# Mutations in a minibinder against a *Chitinophaga polysaccharea* sigma-70-like protein

Target sequence: MEHSDLYNEAKLLLQIAAGEEASFSILVDRYWPRVYGHALAYAKSQHTAEEVTQDVFMDLWHNREKLPAIDRWVDMAKARQLKYGN

Starting binder sequence: PSQEAKDKIMQEYAEPINFNFKLGGGGEDEELSEEEIEEIAEEIVEIAAEMKKAGVEFEQIKKFVRKNVPVLSNPKNRKALGKKVMKFLAKKMR

Predicted structure:
């Protein structure tokens, strides 16, 4: 990961934590395919992967104030969803 | 918020919403317009926001959202709806 990419992501997370809906929309558009791909690899079902992906983004927005304190939010969000046992 | 209010709203929306009027008379496999996706997404999110106001726990609101997006048979429509729902949630459920 480039240092500039890490800095830009950190700024995006701070904006989301401050309640900027447009910044969250950017996060959704940027990371939906990545989150979906990981969910599909575990679930082996398109419908389940879609459900997991939605859960991840709902959790991110719900807990948005904590996002800047999490170094690897994508990995933590994926680990959280794996607890559903699909 | 009272437990009775939570129970009533969860019972009212226990079954997935019927979007047949939004899909029109055309085939369910047809790609919906952006406006049609927005109308469906807005309905889902308004109900989710109402659940939050009634004190419904976040995990139950997630379950409601999960069951209403996959009702669309076309994968492109499901993806578009899912993304739009997330964006509207950020706007309406602060």
């Amino acid at each position: 990961m480039e240092h500039s990419d890490l800095y830009n992501e950190a700024k995006l997370l701070l904006q989301i934590a401050a309640g900027e809906e447009a910044s969250f929309s950017i996060l959704v558009d940027r990371y939906w395919p990545r989150v979906y791909g990981h969910a599909l690899a575990y679930a082996k079902s398109q419908h389940t992967a879609e459900e997991v992906t939605q859960d991840v983004f709902m959790d991110l927005w719900h807990n948005r104030e904590k996002l800047p304190a999490i170094d690897r939010w994508v990995d933590m969000a994926k680990a959280r969803q794996l607890k559903y046992g699909n | 918020p009272s437990q009775e209010a939570k129970d009533k709203i969860m019972q009212e929306y226990a079954e997935p919403i019927n979007f047949n009027f939004k899909l029109g008379g055309g085939g369910e496999d047809e790609e919906l317009s952006e406006e049609e996706i927005e109308e469906i997404a807005e309905e889902i999110v308004e109900i989710a926001a109402e659940m939050k106001k009634a004190g419904v726990e976040f995990e139950q609101i997630k379950k409601f959202v999960r069951k209403n997006v996959p009702v669309l048979s076309n994968p492109k429509n499901r993806k578009a709806l899912g993304k739009k729902v997330m964006k509207f949630l950020a706007k309406k459920m602060r």

The target is a sigma-70-like protein from *Chitinophaga polysaccharea*, or possibly one domain of it, and the binder has 94 residues. All structures and effects on binding are computed predictions, not measurements.

The site is helical. Target residues F24, V28, W32, F57, M58 and W61 provide a hydrophobic surface, accompanied by acidic E21, D29, E50, E51, D55 and D59. The binder meets them mainly through helices 3 and 4. Each round mutates the parent sequence, meaning the best design so far, and is compared with it.

## Round 1: L89I

L89I increases predicted affinity. In binder helix 4, leucine rests against target M58, whereas isoleucine contacts target W61. The side chains are equally large, so the gain probably reflects a better fit of the β-branched shape beside the indole ring. L89I enters the parent sequence.

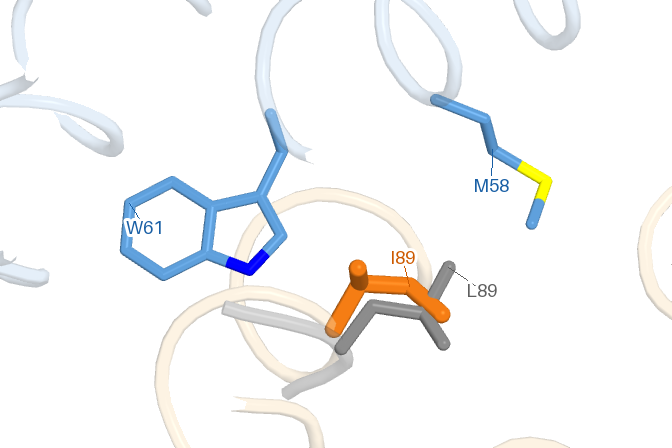
L89I beside target M58 and W61, with the old side chain in gray, the new one in orange and target residues in blue. Dashes in these pictures mark polar contacts in a single prediction; only those that persist from model to model count as bonds in the text.

## Round 2: R78N+M86F

With R78N+M86F, predicted affinity decreases sharply. Binder R78, in helix 4, hydrogen-bonds to target H47 and forms a salt bridge with E50; asparagine merely touches E50. At binder position 86, phenylalanine trades target Q54 for F24, while binder V71 gains contact with H47. Lost charge pairing, a rigid ring or both may be responsible. Neither mutation is kept.

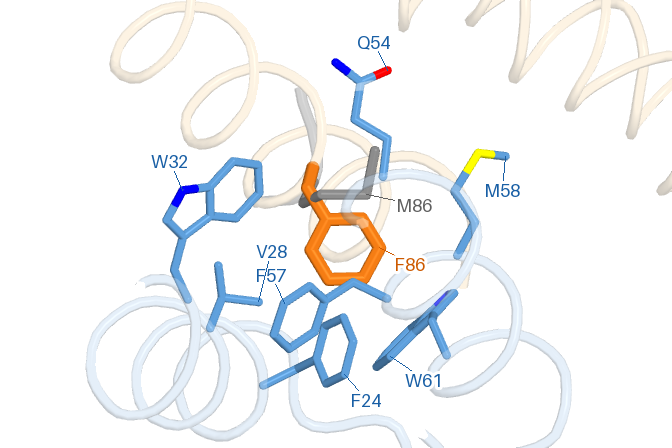
M86F among target F24, V28, W32, Q54, F57, M58 and W61.

## Round 3: K62L

K62L is predicted to be harmful and is dropped. Leucine at this helix 3 position still lies against target D55 and M58 but cannot reproduce the lysine's salt bridge with D59. Elsewhere, binder P70 replaces R78 in packing against target H47. Positive charge appears to suit this acidic stretch better than a purely hydrophobic side chain.

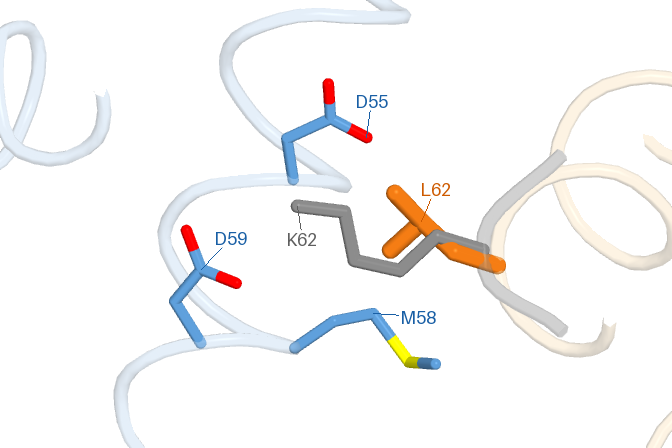
K62L with target D55, M58 and D59.

## Round 4: V65W+K91A

V65W+K91A greatly decreases predicted affinity. Tryptophan in helix 3 contacts target M58, as valine does, and alanine in helix 4 exchanges packing on target E21 for a backbone hydrogen bond. Binder K62, R66 and R94 lose contacts with target D55, E51 and R64, respectively. The bulky indole may wedge the surfaces apart, although its effect is not isolated. The parent sequence stands.

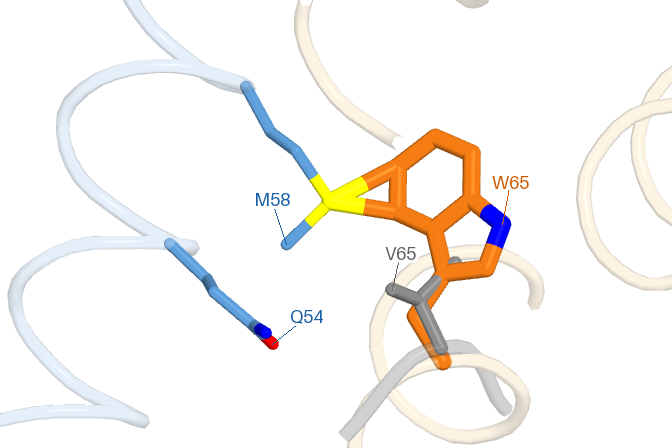
V65W near target Q54 and M58.

## Round 5: R78N+M93Q

Predicted affinity decreases with R78N+M93Q, and the pair is discarded. Binder N78 only grazes target E50, giving up the salt bridge and the hydrogen bond to H47. In the binder's terminal loop, Q93 loses the backbone hydrogen bond to target W61, and R94 loses its bond to target R64. New contacts from binder M86 to W32 and K87 to V28 apparently do not compensate.

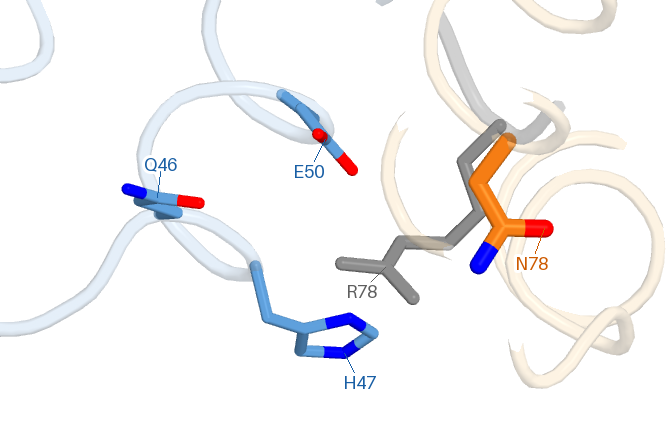
R78N alongside target Q46, H47 and E50.

## Round 6: M86E

M86E is predicted to be very harmful. The methionine in binder helix 4 nestles among target V28, Q54, F57 and M58. The mutant cannot be placed reliably on the target, so its contacts are unknown, but burying a carboxylate in this largely nonpolar patch would be expected to cost considerable desolvation energy. Methionine stays.

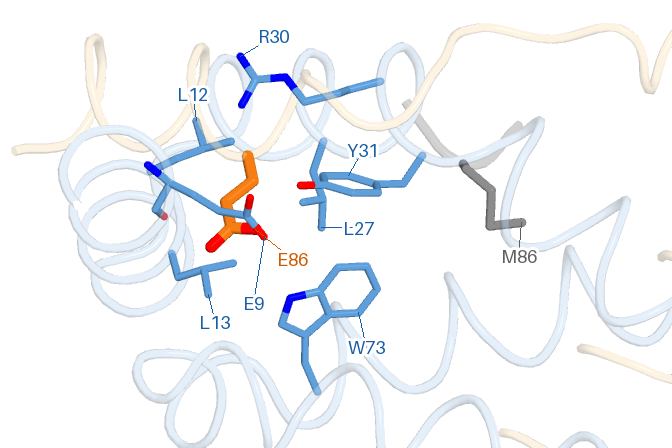
M86E superimposed on the parent's pose, with target E9, L12, L13, L27, R30, Y31 and W73.

## Round 7: M86I+K91A

M86I+K91A is predicted to be harmless but brings no gain, and is not adopted. Isoleucine retains the methionine's partners and adds target F24 and W32, while binder A91 still touches target E21. Another aliphatic residue thus seems acceptable at position 86. Tolerance of K91A here also points to V65W as the likelier cause of the loss in round 4.

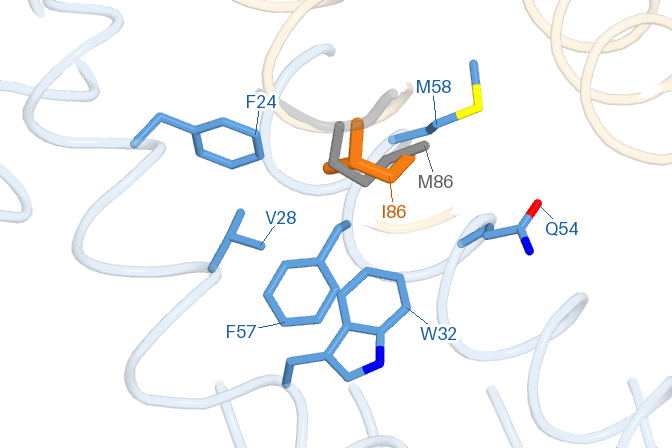
M86I amid target F24, V28, W32, Q54, F57 and M58.

## Round 8: P75V+R78E

P75V+R78E causes a large decrease in predicted affinity and is rejected. In the parent's helix 4, P75 skims target Q46 and E50, and R78 pairs with E50. No dependable arrangement emerges for the mutant complex. Repulsion between the new glutamate and E50 is a plausible cause, though replacing the proline may contribute.

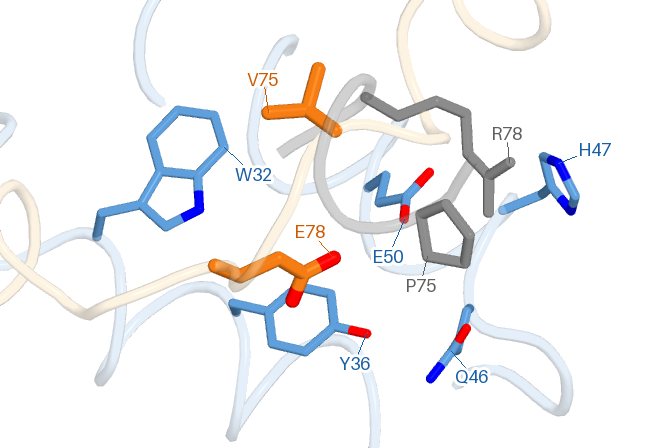
P75V+R78E overlaid on the parent's pose, with target W32, Y36, Q46, H47 and E50.

## Round 9: V69Y+K83R

V69Y+K83R is predicted to be strongly harmful. Binder V69, in helix 3, contacts target Q54, while K83, in helix 4, lies against target W32 and pairs with D29. The mutant's placement is too uncertain to assign contacts. Because arginine conserves the charge, crowding by tyrosine is a reasonable suspicion, but neither mutation is tested alone. Both are dropped.

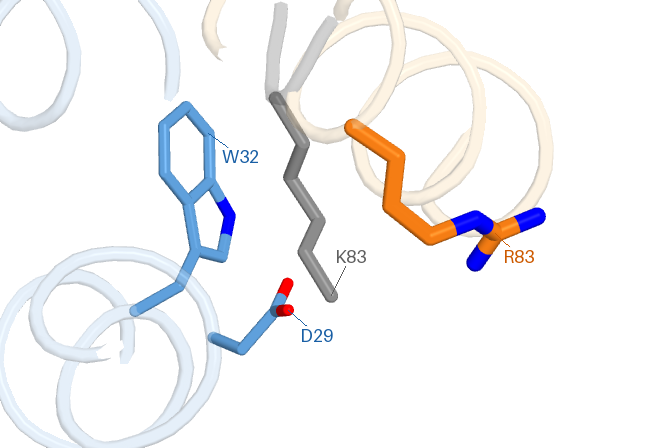
K83R laid over the parent's pose, near target D29 and W32.

## Round 10: F58E+R94W

Predicted affinity falls steeply with F58E+R94W. Binder F58, in helix 3, covers target M58, D59 and H62; glutamate offers only a hydrogen bond to H62. Binder W94 preserves the backbone bond to target R64, but neighboring M93 loses its bond to W61. Replacing a ring with an acid near target D59 may be costly, as may disturbing the terminal loop. The parent sequence is unchanged.

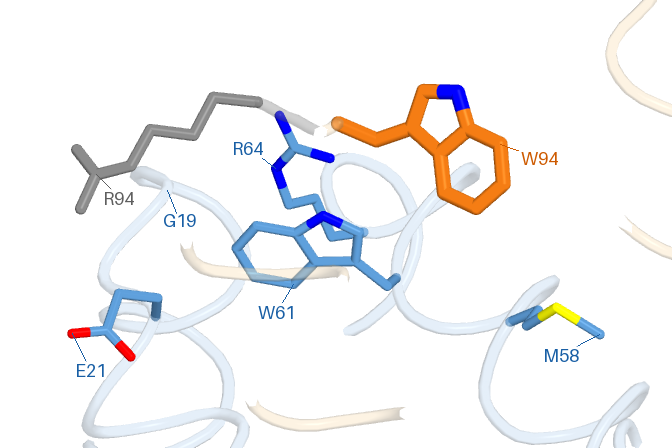
R94W with target G19, E21, M58, W61 and R64.

## Round 11: F58H+K79I

F58H+K79I is predicted to be helpful. Histidine keeps a ring against target M58 and H62 and adds a hydrogen bond to D59. Binder position 79, in helix 4, only brushes target W32 with either side chain. Binder R94 gains a salt bridge with target E21 as K83 loses its own with D29. The histidine's hydrogen bond is a possible explanation, but the two mutations' effects cannot be separated. Both are carried forward.

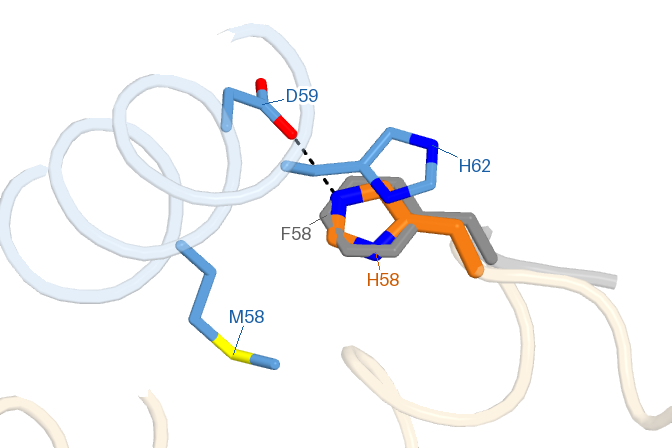
F58H beside target M58, D59 and H62.

## Round 12: V65A+M86N

V65A+M86N markedly decreases predicted affinity and is set aside. Binder V65 and M86 both contact target M58, and M86 also reaches V28, Q54 and F57. The mutant has no well-defined binding mode. Shrinking one side chain while making the other polar probably undermines the hydrophobic center of the interface.

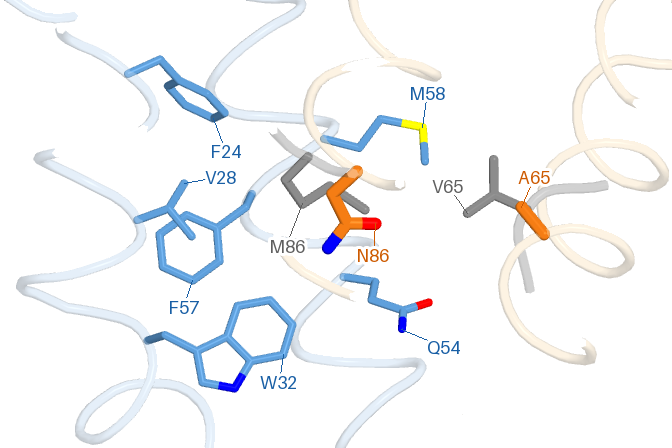
V65A+M86N with target F24, V28, W32, Q54, F57 and M58.

## Round 13: A49V+P70R

Predicted affinity increases with A49V+P70R. In binder helix 3, P70 scarcely reaches target H47, whereas arginine lies against it and forms a salt bridge with target E51. Position 49, in helix 2, has no persistent target contact before or after. The new charge pair is a likely contributor, although an indirect effect of valine is not excluded. Both mutations join the parent sequence.

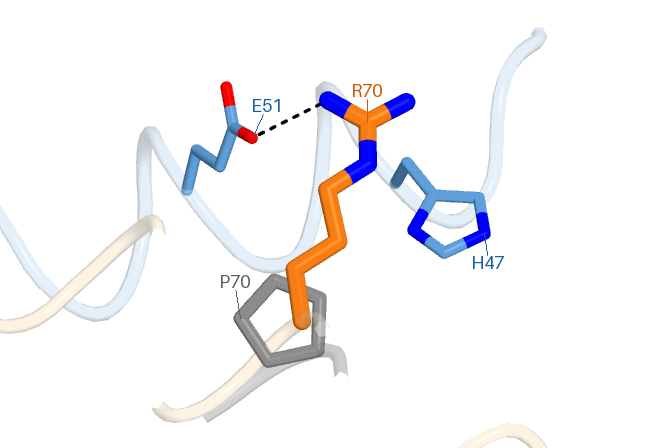
P70R near target H47 and E51.

## Round 14: M86A

M86A leaves predicted affinity essentially unchanged. Methionine fits against target V28, W32, Q54, F57 and M58, while alanine makes only glancing contacts with the patch. Binder V65 takes over target Q54 from V69, and binder P75 and K87 gain target Q46 and V28, respectively, which may compensate. Given the result for glutamate, nonpolar character seems to matter more here than filling the space. The parent sequence keeps M86.

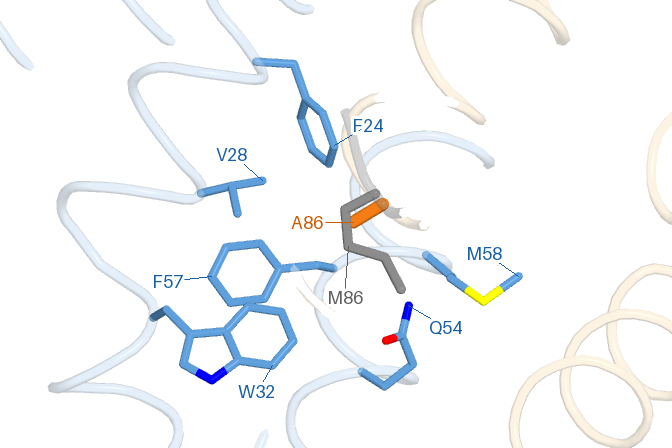
M86A among target F24, V28, W32, Q54, F57 and M58.

## Round 15: G26S+M86A

G26S+M86A is predicted to be neutral and is not retained. Binder position 26 lies in a loop and makes no lasting target contact as glycine or serine. A86 again only skims the hydrophobic patch, and binder V65 and K87 again pick up target Q54 and V28. This supports the view that the methionine's extensive packing is dispensable.

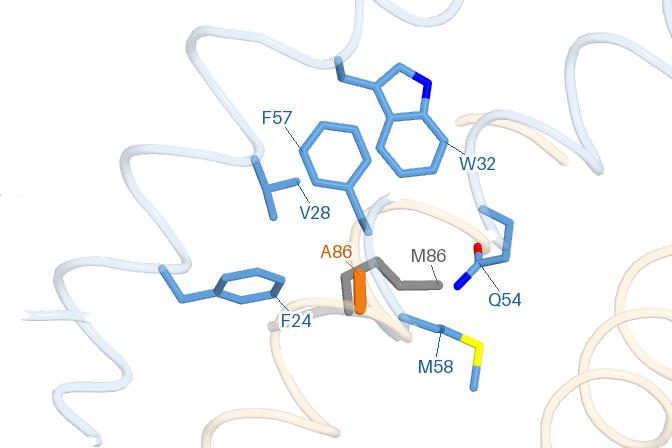
M86A facing target F24, V28, W32, Q54, F57 and M58.

## Round 16: G82A

G82A has little effect on predicted affinity. Glycine in binder helix 4 hardly meets target W32, while the added methyl group contacts W32 and Q54. Binder R70 meanwhile loses its packing against target H47. There appears to be room for alanine but no net benefit, so glycine remains.

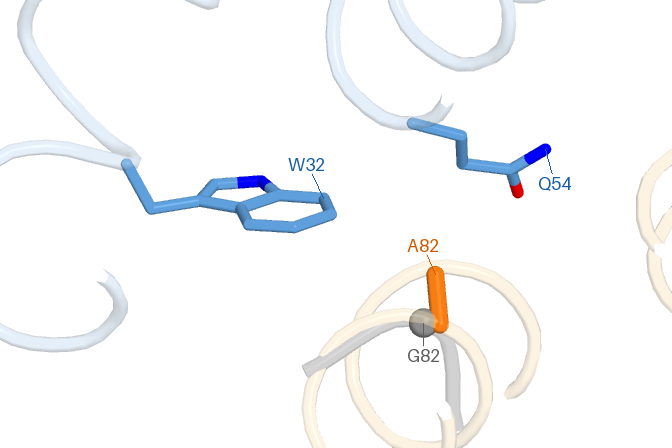
G82A beside target W32 and Q54.

## Round 17: E43A

E43A is predicted to be harmless, with no improvement. Neither glutamate nor alanine at this position in binder helix 2 engages the target consistently, which fits the lack of effect. The mutation is not carried forward.

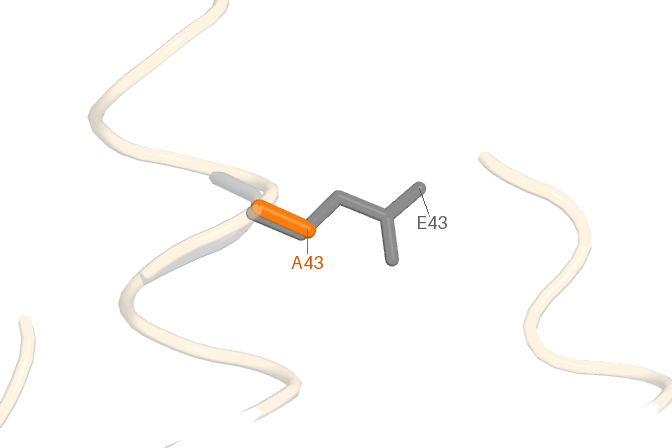
E43A, with no target residue near enough to show.

## Round 18: A90R

A90R sharply decreases predicted affinity. Alanine in binder helix 4 sits against target E21, F24 and W61. Arginine keeps the aromatic contacts but loses E21, forming no salt bridge with it. Binder K91 also loses E21, although K83 regains its pairing with target D29. The space probably cannot accommodate a long, charged side chain, and alanine is kept.

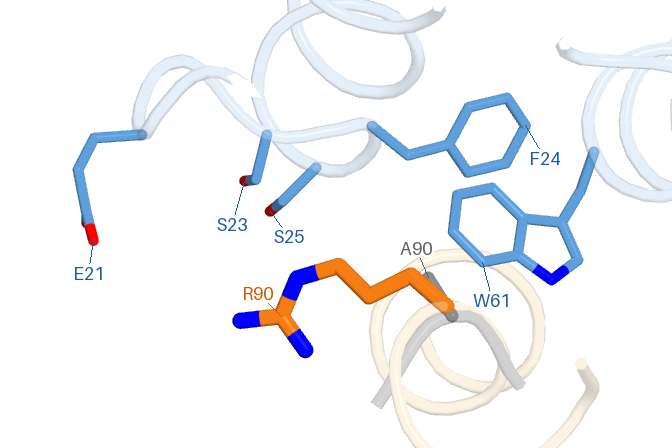
A90R with target E21, S23, F24, S25 and W61.

## The final design and the target's preferences

The best design is the parent sequence established in round 13, A49V+F58H+P70R+K79I+L89I. Its predicted affinity is far higher than that of the starting binder, and its interface is modelled with confidence.

Final binder sequence: PSQEAKDKIMQEYAEPINFNFKLGGGGEDEELSEEEIEEIAEEIVEIAVEMKKAGVEHEQIKKFVRKNVRVLSNPKNRIALGKKVMKFIAKKMR

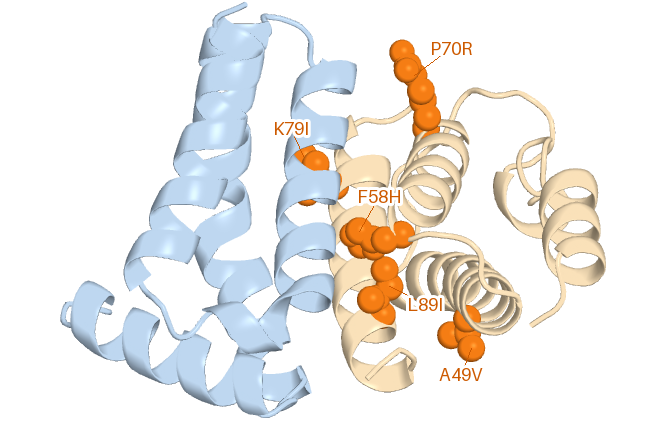
The final complex, with the target in pale blue, the binder in pale orange and side chains that differ from the start as orange spheres.

The predictions favor modestly sized nonpolar side chains over the target's hydrophobic center: binder V65 on M58, I89 on M58 and W61, A90 against F24 and W61, and V69 on nearby Q54. Binder position 86 accepts methionine, alanine or, in a paired mutation, isoleucine. Around this center, they favor basic binder residues opposite target acids: K62 with D59, R70 with E51 and R78 with E50. Binder R66 and K87 similarly pair with D55 and D29, though neither is varied. At binder position 58, a ring that can also hydrogen-bond to target D59 appears suitable.

The predictions disfavor an acid at binder position 86, arginine at 90 and replacing the charge at 62 with leucine. Less directly, paired mutations argue against large aromatics at 65 and 69, asparagine at 86, an acid at 58, and removing or reversing the positive charge at 78.